Shaping a small binder against a clostridial HAD family phosphatase

The surface we are looking at belongs to a HAD family phosphatase from Clostridia, and the binder covered a stretch of its helices and loops. That stretch offered a hydrophobic patch of tryptophan, tyrosine and methionine side chains, some exposed loop backbone, and a scattering of arginines and acidic residues.

Here is the target sequence: MSLRLVIFDVDGLLLDTERVWKCAWQETTGFLHLQIAPEQFDRLIGRNGQDYQDRLKDILKDQCGVEEFMNEMRRIGMEKLKTELRLKPGAVELLKYLSGAGIERAIATATERNLTEERLRRMGVDSYFQCVCCGDEIRRRKPFPDIYLKVLEMTGCPPKRALVLEDSPVGVEAAYRAGIPCIMIPDVIKPGPDERGRAECILNSLFEAKKKIEEKLHAENVVQ

And here is the starting design, a minibinder of 86 residues: SRFSPFDLRRELAELRYFFDYFFGDFSFLDDIDLDDGEYTVAEDEYRGRPALAYVFVVGDQILILLQFPDGEVFFLFFDLSRRRRR

Structure prediction before any mutation:
């Protein structure tokens, strides 16, 4: 089946948002005058929910409350996202290649529409996407397939003619549940057995994804 | 008013983004209907600072946004469904 559509996640795939948050985390430590060895924050990588909060509480000890740290980190990090956010390497090259090859491009992101559109515009890539589906427009978030199924509905693309690019386990699971082939490009969360079994392949960068897609399209065009 | 103009929808969108990154399950915000007034607004005080408090309650989850006169925003989040540990 010939590829028609590539569906992009945003945070950790197109945009380097994790790097910005790591910088915000360290700046917050300095702003609050905390005595914390920088490597202690490695314990937070890939964590969320109560586990993240418990680990952060243990790191902070009695120097600072978790809520105070999280509020300051949010303020600092959200400002940095306005000024220091960058496209991941290979993003522009891949988008240009897909455009030149006549392959449609869509966004599937947990981020709200207004923030998503502002960031894509600021990065100069908003015009590459024919379809943008955002977190405020679906009922169930990844790992449920809802956002990917909505992209397929809006584009009229069959699942087997689409390809998802994702960095996260919940995103790979969502694509899998939607019946869409997925390439995983891990950011901060390493792939486990589930991702290795569900992703079509796991690559190290968007440059590698571009090369993989070039090979796929070449194989499709070799016809008797 | 001594409080700056406040775009509650934008603030919740930014907070949702932050929570999805660090808390992993913030879907209760999707159940809030801002147009139907499914939240309470009250003037209050936080650590000696006047604040405008926006209080959202969905099931056992409580979110409070505190707007200060200088435009600073703080959040407080409580999940009452969690059991105490011994």
């Amino acid at each position: 089946m010939s590829l028609r559509l590539v569906i992009f996640d945003v945070d950790g795939l197109l945009l380097d948002t994790e790097r910005v948050w790591k910088c915000a985390w360290q700046e917050t430590t300095g702003f609050l005058h905390l005595q914390i060895a920088p490597e202690q924050f490695d314990r937070l990588i890939g964590r969320n929910g109560q586990d993240y909060q418990d680990r952060l509480k243990d790191i902070l000890k009695d120097q600072c409350g978790v809520e105070e740290f999280m509020n300051e980190m949010r303020r600092i990090g959200m400002e940095k996202l306005k000024t220091e956010l960058r496209l991941k390497p290979g993003a522009v090259e891949l988008l240009k290649y897909l455009s030149g090859a006549g392959i449609e491009r869509a966004i599937a992101t947990a981020t709200e529409r207004n923030l998503t559109e502002e960031r894509l515009r600021r990065m100069g890539v908003d015009s590459y996407f024919q379809c943008v589906c955002c977190g405020d427009e679906i009922r169930r978030r990844k790992p449920f397939p809802d956002i990917y199924l909505k992209v397929l509905e809006m584009t009229g693309c069959p699942p087997k003619r689409a390809l998802v690019l994702e960095d996260s386990p919940v995103g790979v699971e969502a694509a899998y549940r939607a019946g869409i082939p997925c390439i995983m490009i891990p950011d901060v969360i390493k792939p486990g057995p589930d991702e290795r079994g569900r992703a079509e392949c796991i690559l190290n960068s968007l440059f590698e994804a571009k090369k993989k897609i070039e090979e796929k399209l070449h194989a499709e065009n070799v016809v008797q | 008013s001594r409080f700056s103009p406040f775009d509650l929808r934008r603030e919740l969108a930014e907070l949702r983004y932050f929570f999805d990154y660090f808390f992993g399950d913030f879907s209760f915000l999707d159940d809030i209907d801002l147009d139907d007034g499914e939240y309470t607004v009250a003037e209050d005080e936080y650590r000696g600072r006047p604040a405008l408090a926006y209080v959202f309650v969905v099931g056992d989850q409580i979110l409070i946004l505190l707007q200060f006169p200088d435009g600073e925003v703080f959040f407080l989040f409580f999940d009452l469904s969690r059991r105490r540990r011994r």

Nobody measured binding here; every structure and every outcome came from a computational prediction.

At the start, the binder's first helix laid Y17, F18, Y21, F22 and F23 against the target. Its second helix paired acidic side chains with target R139 and R141, and its fourth strand ran past target N71 and R74. At each step a script made several swaps in the binder, always working from the best design so far, the running best.

The first step made F18L and F75W, and the model said they greatly weakened the interface. Binder F18, in the first helix, had nestled among target W21, M70, M73 and R74, while F75, on the fourth strand, had rested on target N71 and R74. The variant could not be placed reliably, so there were no new contacts to interpret. The starting design stayed.

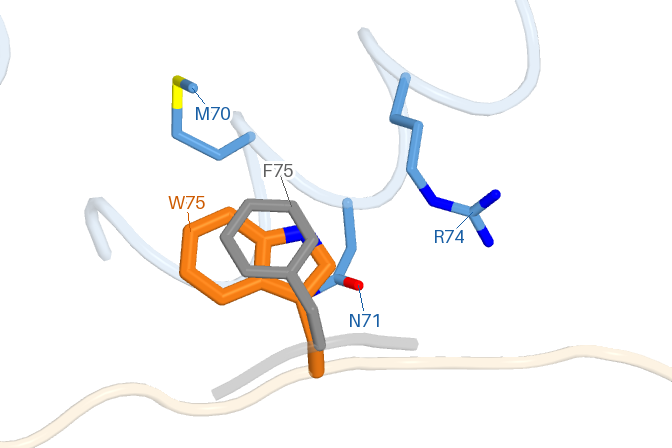
F75W beside target M70, N71 and R74, with the old side chain gray, the new one orange and target residues blue. Throughout, dashed lines are the polar contacts of just the one model drawn; the text follows the consensus of the predictions, so the two can differ.

The F22L and F23W variant was predicted to engage the target less strongly than the running best did. Binder L22 kept the hydrophobic neighbours of F22 but lost its backbone hydrogen bond to target G49. W23 added a contact with target Y52, and binder F18 slipped off target M73. Perhaps the reshaped end of the helix sat less snugly, and neither swap was kept.

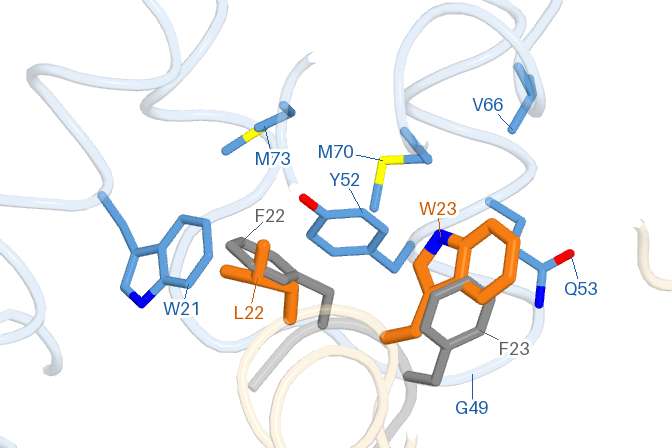
F22L and F23W among target W21, G49, Y52, Q53, M70 and M73.

For L15F and F18Y, predicted affinity fell far below that of the running best. Binder L15 had only grazed target R74, whereas F18 had occupied the hydrophobic patch. Again the model found no trustworthy arrangement. Burying a tyrosine hydroxyl without a partner is costly, which might explain the loss, but so might the added bulk at position 15.

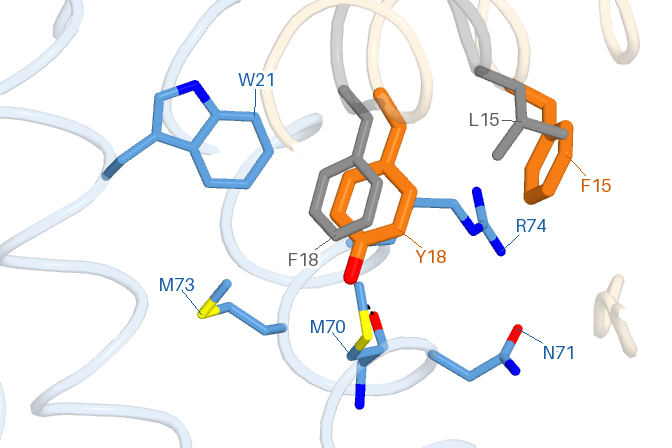
F18Y and L15F near target W21, M70, M73 and R74.

Y17E and E72Y, both within the binding region, favored binding in the model. Binder Y17 had hydrogen-bonded to target D11 and leaned on M78, L81, T111 and R119. E17 instead made a salt bridge with target R119, despite lying near the acidic D11. On the fourth strand, binder E72 had faced the target's own E72; tyrosine replaced that repulsion with a hydrogen bond and also lay against target R75. Binder R10 gained a salt bridge to target E118 too. Better charge matching plausibly helped, and both swaps entered the running best.

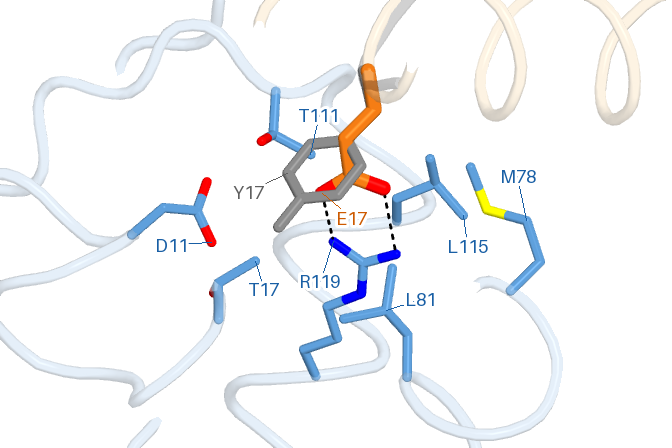
Y17E with target D11, M78, L81, T111 and R119.

With R16N and F75L, the complex was expected to form less readily. Binder R16 had hydrogen-bonded to the backbone of target G135, a bond the shorter asparagine did not make. L75 preserved the backbone bond to target N71 but gave up the ring's packing against N71 and R74, and binder E11 lost its salt bridge to target R74. Either swap could have been responsible, and both were dropped.

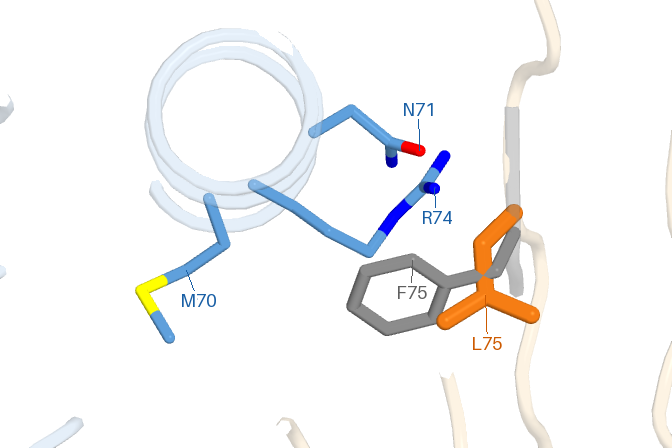
F75L next to target M70, N71 and R74.

Next came R10E, E14D, Y21F and Y72E, which the model said weakened the interface. Reversing the charge at binder position 10 removed the salt bridge to target E118, and the shorter D14 no longer reached target L115. F21 traded target D11 and T17 for F41, while position 72 once more set acid against acid. The charge changes looked unhelpful, though none was tested alone.

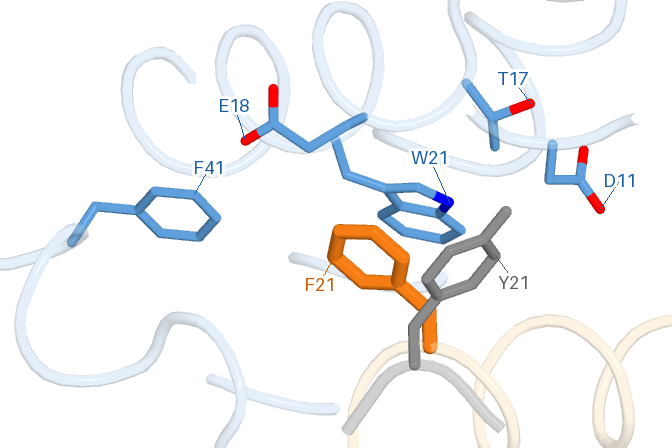
Y21F amid target D11, T17, E18, W21 and F41.

The variant carrying E17Y, F22W, V73Y and F75W engaged the target far less strongly than the running best, by the model's estimate. Locally, the rings looked comfortable: Y17 hydrogen-bonded to target R119, W22 reached target W25, Y73 lay on target R74, and W75 met target M70. But the salt bridges from binder R10, E11 and E17 vanished, although E14 gained one to target R74. The extra bulk may have shifted the binder; the new contacts alone did not explain so large a loss.

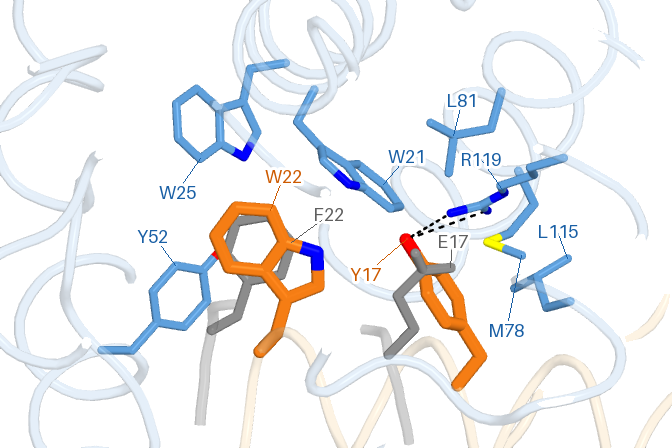
F22W and E17Y with target W21, W25, Y52, M78 and R119.

After E14Y, F18Q, Y21K and L76N, computed affinity was sharply diminished. Binder E14 had touched target M78 and L115, F18 and Y21 had both pressed against target W21, and L76 had merely brushed target E67. No dependable complex emerged. Putting polar side chains in place of rings probably suited the hydrophobic patch poorly, and the running best stood.

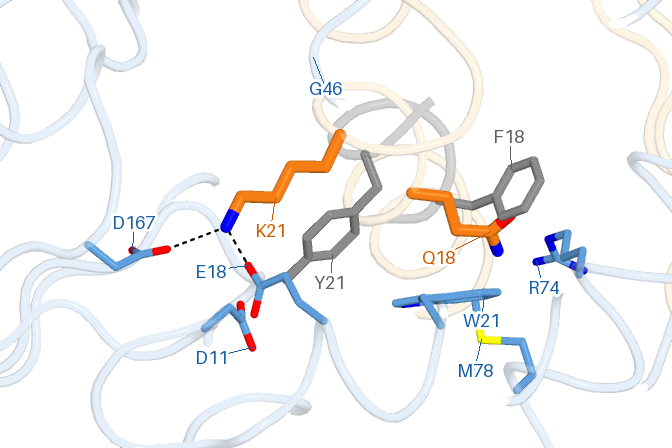
F18Q and Y21K around target D11, E18, W21, R74 and M78.

F74H and L76T, on the binder's fourth strand, had a roughly neutral influence on predicted binding. H74 kept the contact with target N71 and added a hydrogen bond, and T76 turned a glancing contact with target E67 into a hydrogen bond. Such bonds often gain little because they replace bonds to water, which may have happened here. The swaps were not carried forward.

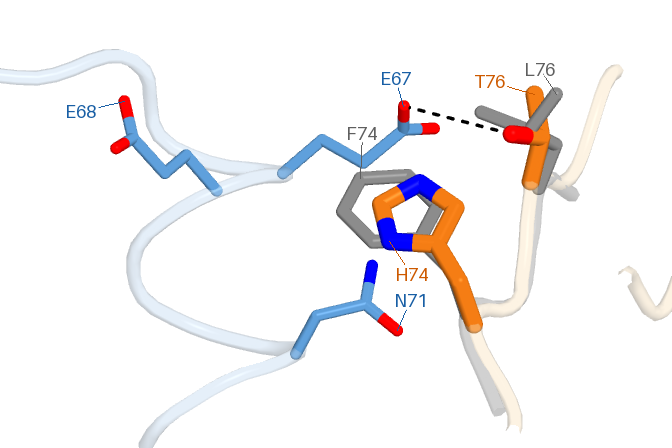
F74H and L76T facing target E67, E68 and N71.

When the binder underwent F23M and D30Q, its complex was predicted to form more readily. F23 had rested on target Q53 and M70; the flexible methionine stayed on Q53, and its backbone bonded to that of target G49. In the second helix, D30 had by now been only skimming target R139 and R141, whereas Q30 hydrogen-bonded to the backbone of target I138. Binder R16 also gained a salt bridge to target E112. Any of these might have helped, and this became the running best.

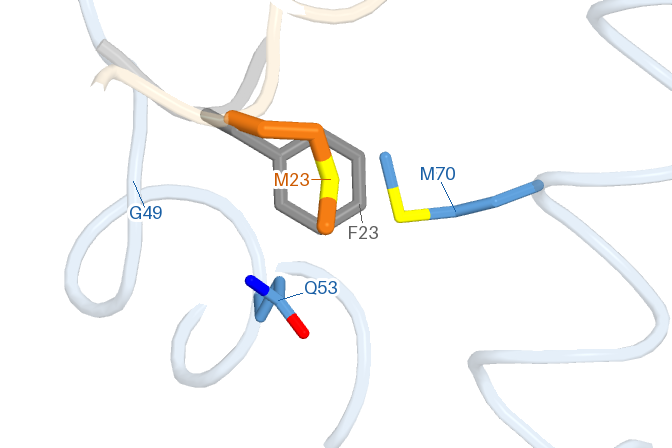
F23M alongside target G49, Q53 and M70.

Then came Y21H, F26P, Y46F and F74R, and the model said they strengthened the interface. The swapped residues' contacts did not show why. H21 only grazed the target residues that Y21 had pressed against, P26 stayed on target R141, F46 remained without a steady partner, and binder R74 kept target N71 while leaving E67 and E68. Elsewhere, however, binder R16 gained hydrogen bonds to the backbone of target A110 and G135, and the backbone of binder D20 bonded to target N48. Possibly the first helix had settled better against the loops. All four swaps joined the running best.

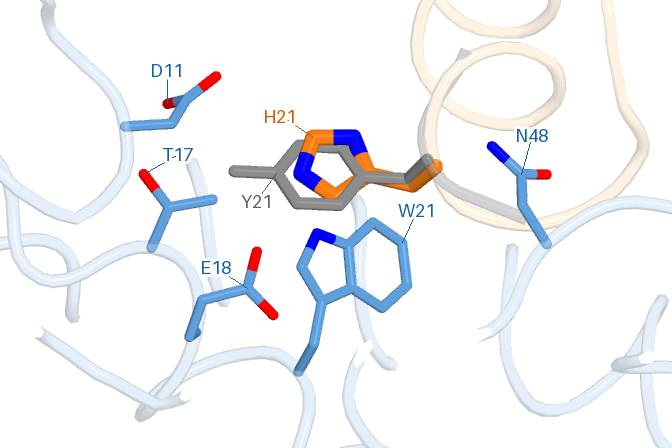
Y21H near target D11, T17, E18, W21 and N48.

The M23S and Q30R variant was modelled as engaging the target less strongly than the running best. Serine lost the methionine's packing on target Q53 and M70. Binder R30 gave up hydrogen bonds to the backbone of target D136 and I138 and brought its positive charge close to target R141. Lost packing and repulsion were both plausible causes.

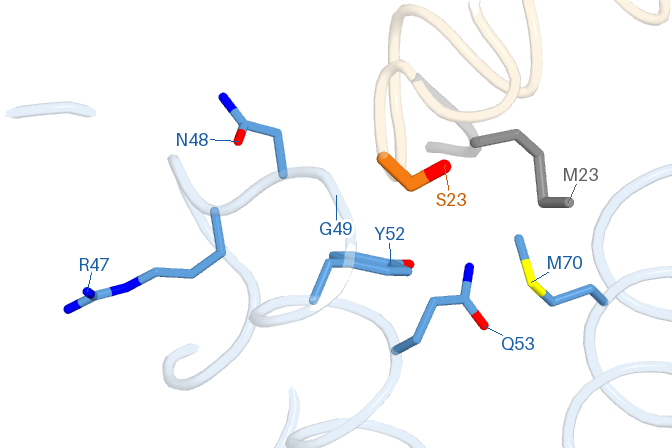
M23S beside target N48, G49, Q53 and M70.

With A13Y and S27Q, predicted affinity was diminished versus the running best. Binder Y13 kept alanine's contact with target E112 and reached N114, while position 27 still hardly met target R139. Meanwhile, binder R16 lost its bonds to target A110 and G135, and D20 its bond to target N48. A bulky ring at position 13 may have propped the helix away from those loops.

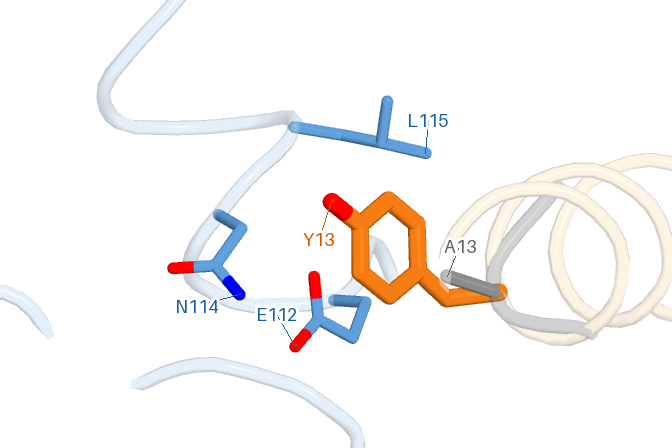
A13Y with target E112, N114 and L115.

Q30D and V55T together had about a neutral influence on modelled binding. Binder D30 lost glutamine's hydrogen bonds to the backbone of target D136 and I138, and position 55, on the second strand, had no stable target contact in either form. This suggested that the bonds from Q30 were dispensable, though the running best stayed as it was.

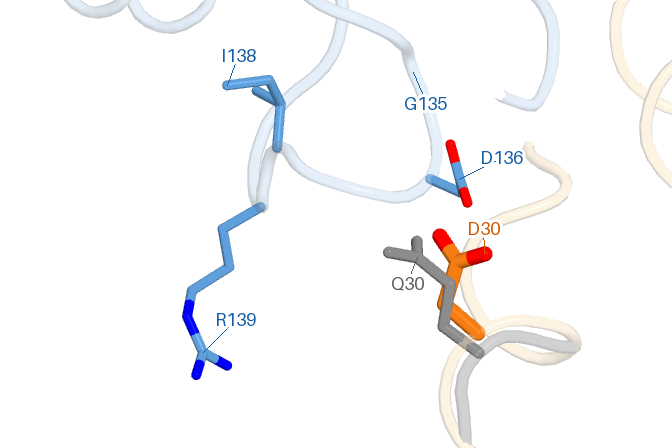
Q30D by target G135, D136, I138 and R139.

Given R16Q, E17K, D20T and H21F, the complex was expected to form far less readily. Binder R16, E17 and D20 had made salt bridges with target E112, R119 and R141 respectively, and their replacements made faint contact at most. F21 did settle against target W21, more firmly than histidine had, but that apparently could not pay for dismantling the charged network.

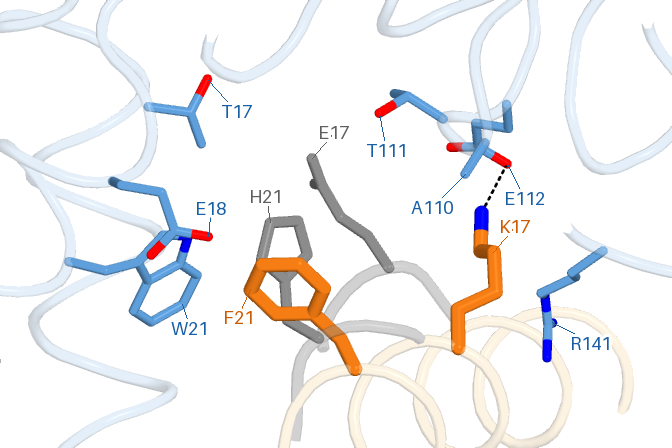
E17K and H21F among target W21, A110, E112 and R141.

For R16Y and F22T, the model reported a weaker interface. Binder Y16 reproduced neither arginine's salt bridge to target E112 nor its hydrogen bonds to the loops. The small T22 still touched target Y52 and M70 but lost W21 and M73, along with the bonds from its backbone to target N48 and G49. A polar anchor and a hydrophobic one seemed to have loosened together.

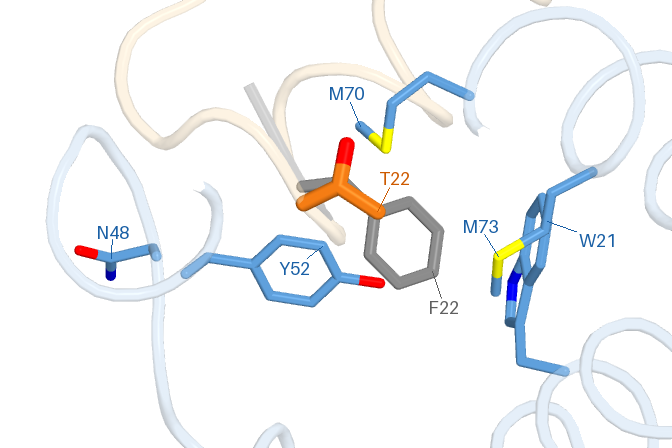
F22T with target W21, N48, Y52, M70 and M73.

The variant with L15A, D31N, R74Y and L76F was predicted to engage the target far less strongly than the running best. Binder Y74 and F76 both lay against target E67, but A15 lost leucine's contact with target R74, and the neutral N31 lost the salt bridge to target R139. Binder E11 also parted from target R74, and R16 from the loop backbone. Those losses probably outweighed anything the new rings offered.

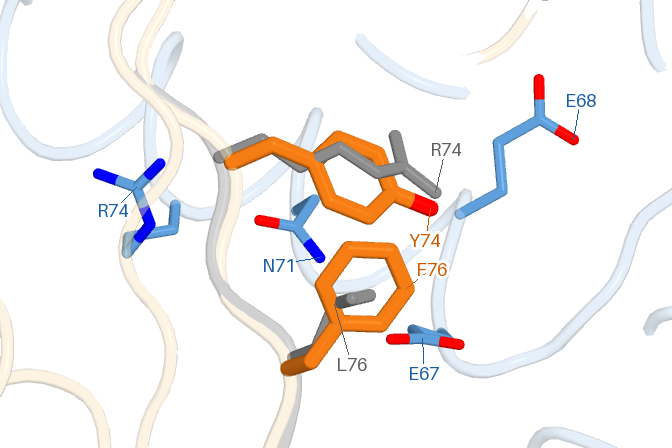
R74Y and L76F opposite target E67, E68, N71 and R74.

So the best design overall carried Y17E, Y21H, F23M, F26P, D30Q, Y46F, E72Y and F74R. It was predicted to be far better than the start, and its interface was modelled with confidence.

Here is its sequence: SRFSPFDLRRELAELREFFDHFMGDPSFLQDIDLDDGEYTVAEDEFRGRPALAYVFVVGDQILILLQFPDGYVRFLFFDLSRRRRR

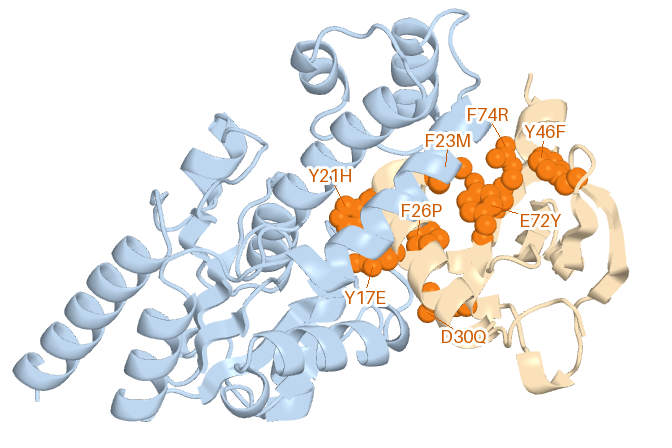
The whole final complex, with the target pale blue, the binder pale orange and side chains that differ from the start as orange spheres.

What, then, did this target want? The predictions favored a first helix with phenylalanines at 18 and 22 on target W21, M70 and M73, and methionine beside them at 23. Around that core they favored matched charges: binder R10 with target E118, E11 with target R74, R16 with target E112, E17 with target R119, D20 with target R141, and D31 with target R139. They also favored hydrogen bonds to the target's loops, a small residue at binder position 13, and Y72 and F75 on the fourth strand. Binder positions 30, 74 and 76 tolerated some polar alternatives.

The predictions went against replacing binder F18 or F22, breaking those salt bridges, setting an acid opposite target E72, and piling on larger rings. Because the swaps always came in groups, each single-position preference remained an inference, but the designs that fared best kept the hydrophobic core and paired the charges around it.